Editing a minibinder against the E1 domain of amyloid-beta-like protein

The target is the E1 domain of amyloid-beta-like protein from Caenorhabditis elegans.

Target sequence: EKFIPMVAFSCGYRNQYMTEEGSWKTDDERYATCFSGKLDILKYCRKAYPSMNITNIVEYSHEVSISDWCREEGSPCKWTHSVRPYHCIDGEFHSEALQVPHDCQFSHVNSRDQCNDYQHWKDEAGKQCKTKKSKGNKDMIVRSFAVLEPCALDMFTGVEFVCCPN

Starting binder: QDLRLAARNPEHDEYAILDVRLDGDELHAIPVPEPDGEPESRDPVVVTVNGHRYRLRVARYEEDGEPVYRVESARRLDQ

Every structure and every effect on binding described here is computed rather than measured.

1. With histidine 52 to arginine and arginine 75 to glutamate in the binder, predicted binding holds steady. Neither original residue touches the target consistently, and the variant's placement is too uncertain to reveal new contacts. The starting design remains the parent sequence.

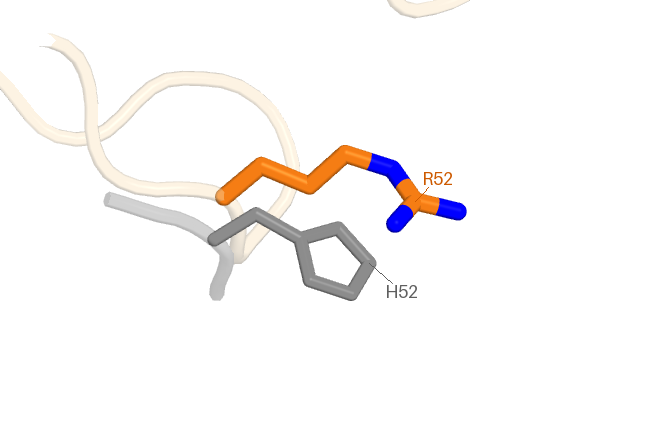
Histidine 52 to arginine, old side chain gray and new orange; target residues, blue in close-ups, are too distant to appear. Each close-up shows one of several predicted models, with close polar atoms joined by dashes; only those that persist from model to model count as bonds in the text.

2. Provided alanine 6 to arginine is present, the binder's hold is predicted to loosen. Ala6, in the first strand, forms a backbone hydrogen bond with target Leu98 and rests against target Phe106. Arginine may be too long for this arrangement, though the variant cannot be placed reliably. The edit is dropped.

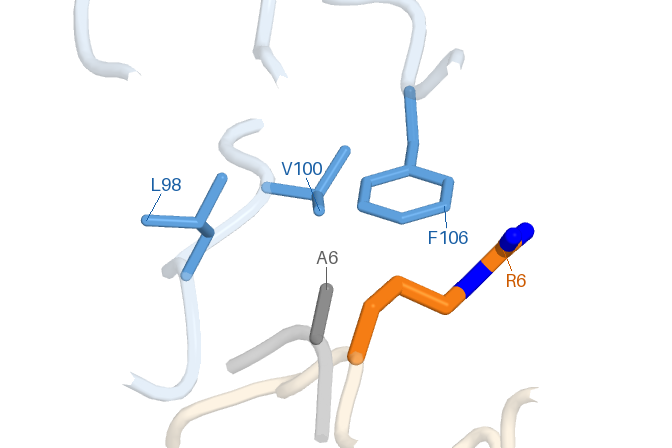
Alanine 6 to arginine, with target Leu98, Val100 and Phe106.

3. Assuming the binder acquires asparagine 9 to valine and glutamate 62 to arginine, the modelled complex becomes more stable. Neither position has a lasting target contact before or after. The binder shifts and its Tyr15 loses a hydrogen bond to target Glu160, so the contacts do not explain the gain. Both edits enter the parent sequence.

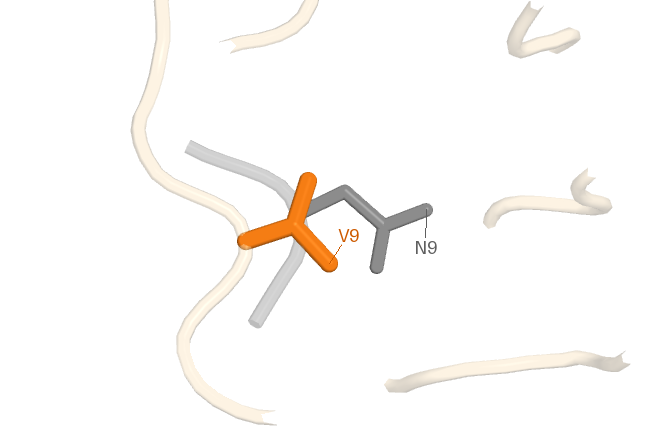
Asparagine 9 to valine, with no target residue close enough to draw.

4. Once aspartate 43 to phenylalanine and valine 58 to isoleucine are made, binding is expected to increase greatly over the parent sequence. Phe43 grazes target His94, where aspartate made no regular contact, and position 58 stays off the interface. The binder moves, bringing its Leu5, Ala7 and Arg8 against target Leu98, Ala97 and His108 respectively, while its Tyr15 leaves His108. Closer seating of the first strand may explain the gain, but neither edit can be credited alone. Both are kept.

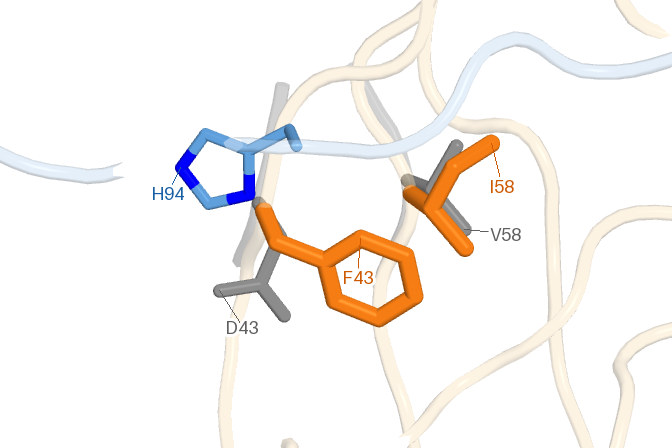
Aspartate 43 to phenylalanine and valine 58 to isoleucine, with target His94 and the old binder laid onto the new pose.

5. With alanine 7 to valine and valine 46 to isoleucine, predicted binding weakens sharply. Binder Ala7 sits against target Ala97, which valine only brushes. Binder Val46, in the fourth strand, touches target Ile4 and shares a backbone hydrogen bond with Ala97; isoleucine instead meets target Glu1 and His94. The shifted binder gains a salt bridge from Arg8 to target Glu149, but its Leu5 leaves target Leu98. Extra bulk around Ala97 may unseat both strands. Neither edit is kept.

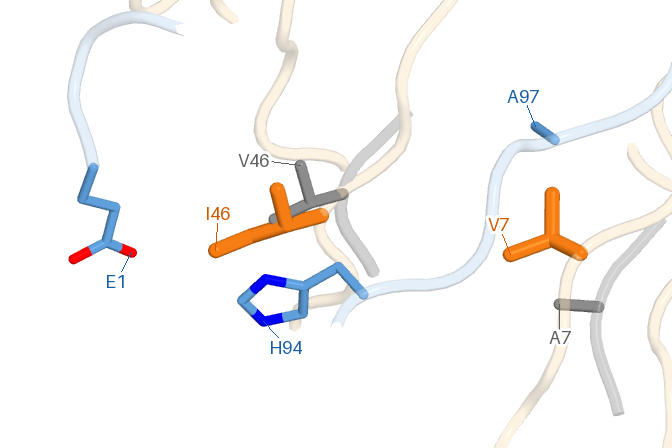
Valine 46 to isoleucine and alanine 7 to valine, with target Glu1, His94 and Ala97 and the old binder overlaid on the new pose.

6. Provided aspartate 19 to phenylalanine and valine 46 to leucine are present, the modelled hold loosens greatly. Binder Asp19 has no regular target partner, so suspicion falls on Val46, whose compact, branched side chain suits a strand bonded to target Ala97. No dependable structure emerges to check this, and the parent sequence stays.

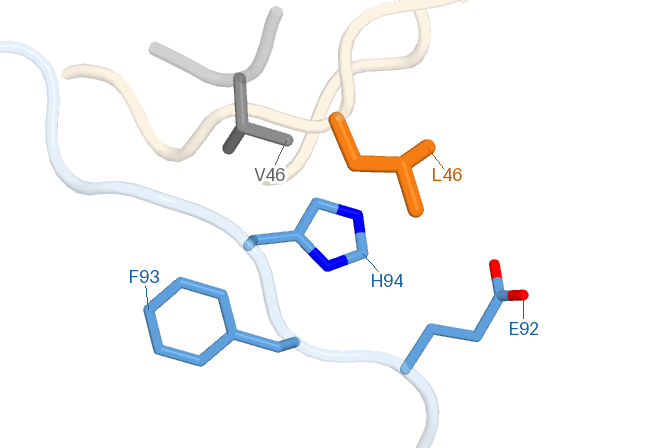
Valine 46 to leucine, with target Glu92, Phe93 and His94 and the old binder overlaid.

7. Assuming the binder acquires arginine 8 to proline and arginine 53 to tryptophan, the complex is predicted to be far less stable. Binder Arg8 lies against target His108 and Leu148, and its backbone bonds to Glu160. Binder Arg53 touches and hydrogen-bonds to target Tyr60. Proline lacks a backbone amide hydrogen, and tryptophan lacks arginine's flexible polar reach, so either could be responsible. The variant's position is unresolved, and both edits are discarded.

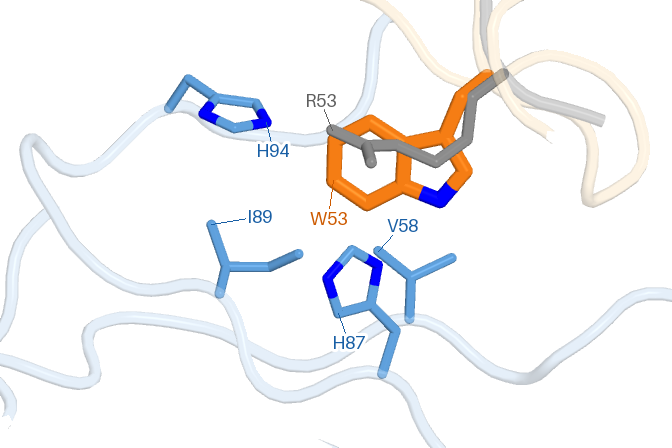
Arginine 53 to tryptophan, with target Val58, His87, Ile89 and His94 and the old binder overlaid.

8. Once alanine 6 to arginine is tried in the current parent sequence, binding is expected to increase slightly. Arg6 keeps the backbone bond to target Leu98 and the contact with Phe106, and also reaches Val100. Binder Arg8 trades target His108 for a salt bridge with Glu149, while binder Tyr15 returns to His108. This same edit was unfavorable in variant 2, which suggests that the intervening shifts made room for a long side chain. It is carried forward.

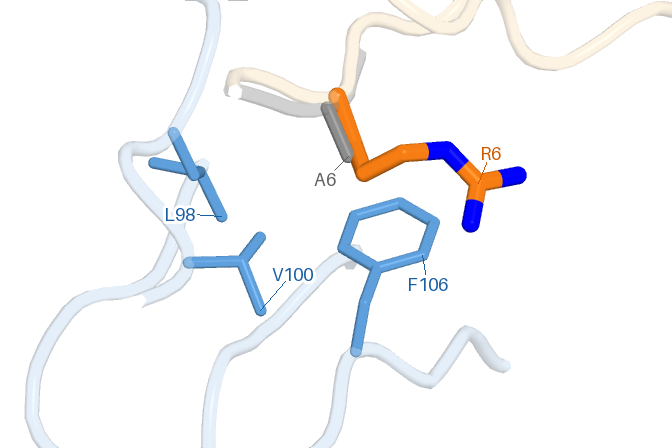
Alanine 6 to arginine, with target Leu98, Val100 and Phe106.

9. With leucine 5 to threonine, computed binding weakens greatly. Binder Leu5 lies across target Leu98 and Gln99, between two binder residues that pair with the target's backbone. The shorter, more polar threonine probably covers this stretch poorly, although its contacts cannot be established. Leucine stays.

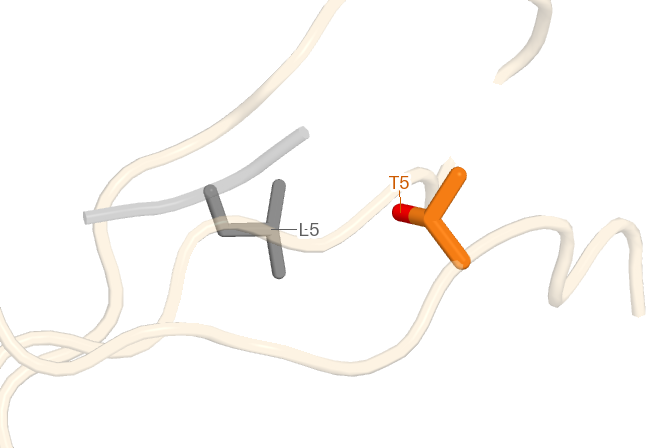
Leucine 5 to threonine, with the old binder overlaid and no target residue near enough to show.

10. Provided tyrosine 15 to isoleucine and arginine 53 to tyrosine are present, the predicted hold loosens severely. Binder Tyr15 rests against target Phe106 and His108 and hydrogen-bonds to the latter; isoleucine offers neither ring nor hydroxyl. Binder Arg53 now bonds to target Tyr60 and His87, a pair that tyrosine may struggle to bridge. Either loss could matter, and the variant has no trustworthy placement. The parent sequence is unchanged.

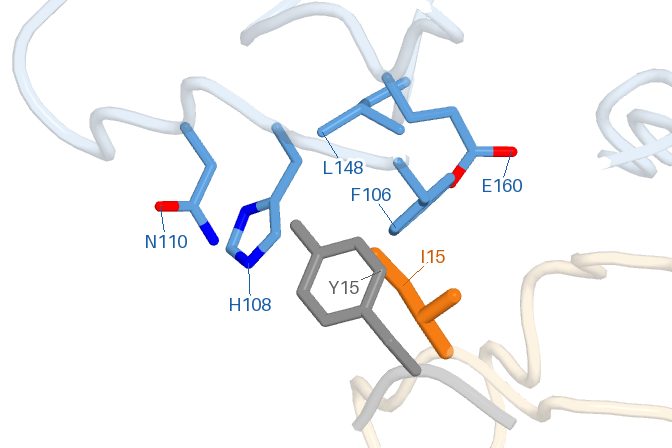
Tyrosine 15 to isoleucine, with target Phe106, His108, Asn110, Leu148 and Glu160.

11. Assuming the binder acquires alanine 7 to valine alone, the modelled complex becomes much less stable. Its geometry is uncertain, but the spot against target Ala97 seems to suit a methyl group better than a branched side chain. This edit may therefore have contributed to the loss in variant 5. Alanine is retained.

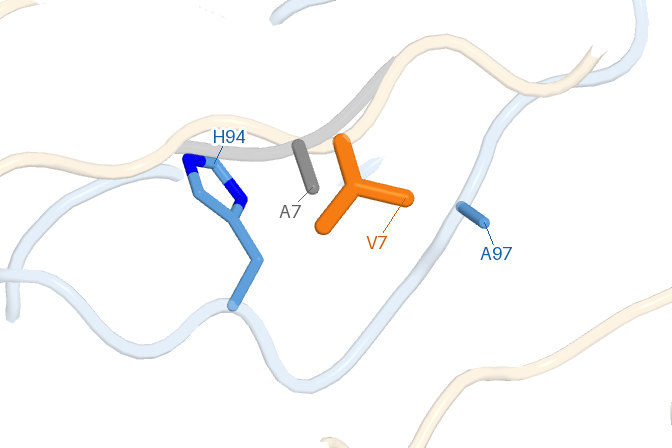
Alanine 7 to valine, with target His94 and Ala97 and the old binder overlaid.

12. Once proline 10 to glycine is introduced, binding is expected to fall far below that of the parent sequence. Pro10, in a binder loop, nestles against target His94 and Glu149. Glycine removes the ring and frees the backbone, plausibly costing both contact and shape, though no clear binding arrangement emerges. Proline stays.

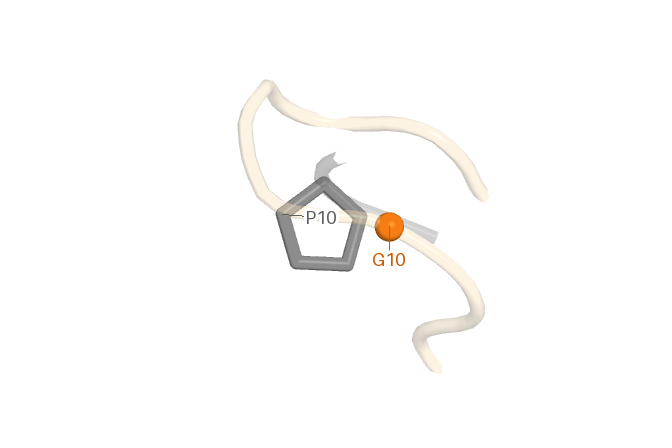
Proline 10 to glycine, with the old binder overlaid and no target residue within drawing range.

13. With arginine 75 to tyrosine and leucine 77 to asparagine, predicted binding weakens steeply. Binder Arg75 only skims target Glu1 and Lys2, whereas binder Leu77 makes a hydrophobic contact with target Ile4. Polar asparagine would likely suit Ile4 poorly, but the edits are not separated and the new contacts are unknown. Both are dropped.

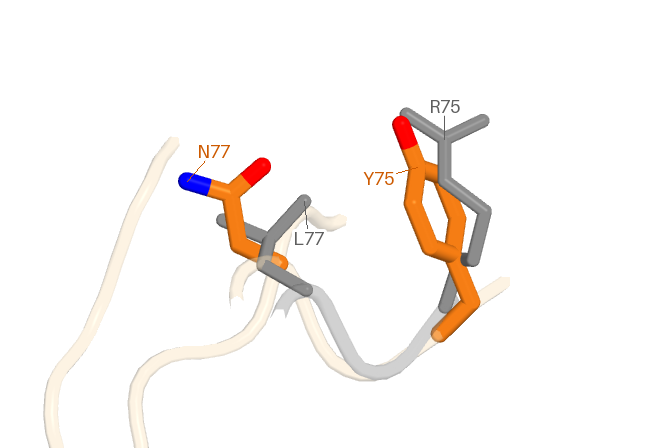
Leucine 77 to asparagine and arginine 75 to tyrosine, with the old binder overlaid and no target residue close enough to appear.

14. Provided arginine 8 to glutamine and arginine 75 to glutamine are present, the computed hold loosens greatly. Binder Gln8 keeps the backbone bond to target Glu160 and touches His108, Leu148 and Glu160, but being neutral it loses the salt bridge to Glu149. Gln75 gives up arginine's faint contacts. As the binder shifts, its Leu5, Tyr15 and Val46 lose packing against target Leu98, His108 and Ile4 respectively, though its Glu11 gains a salt bridge with target Arg46. The missing charge at position 8 is a plausible cause, untested alone. Neither edit is kept.

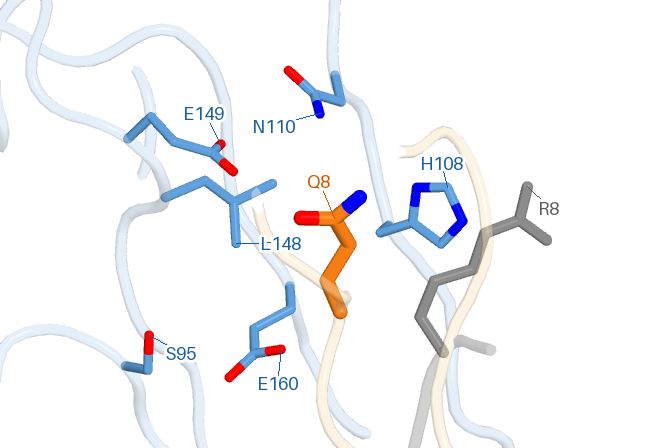
Arginine 8 to glutamine, with target Ser95, His108, Asn110, Leu148, Glu149 and Glu160.

The best design is variant 8, which carries alanine 6 to arginine, asparagine 9 to valine, aspartate 43 to phenylalanine, valine 58 to isoleucine and glutamate 62 to arginine. Its predicted binding is far better than the starting design's, and its interface is modelled with moderate confidence.

Final binder: QDLRLRARVPEHDEYAILDVRLDGDELHAIPVPEPDGEPESRFPVVVTVNGHRYRLRIARYREDGEPVYRVESARRLDQ

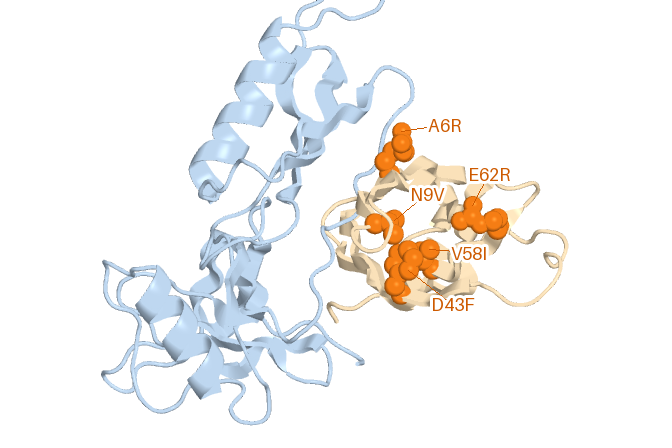
The final complex, target pale blue and binder pale orange, with side chains that differ from the start as orange spheres.

For this target, the predictions favor a binder whose first and fourth strands pair with the backbone of the target loop from Ala97 to Val100. Along those strands they prefer hydrophobic leucine at 5, small alanine at 7 and probably valine at 46. Arginine at 6 helps slightly, but only in the later parent sequence. Just beyond the first strand, rigid Pro10 is favored against target His94 and Glu149.

Paired edits suggest, less firmly, keeping a positive charge at 8 for target Glu149, tyrosine at 15 for target Phe106 and His108, arginine at 53 for target Tyr60 and His87, and a hydrophobic residue at 77 for target Ile4. Edits at or beyond the edge of the interface are worth exploring, since the clearest predicted gains arise there. The predictions argue against added bulk beside target Ala97, a small polar residue at 5 and glycine at 10.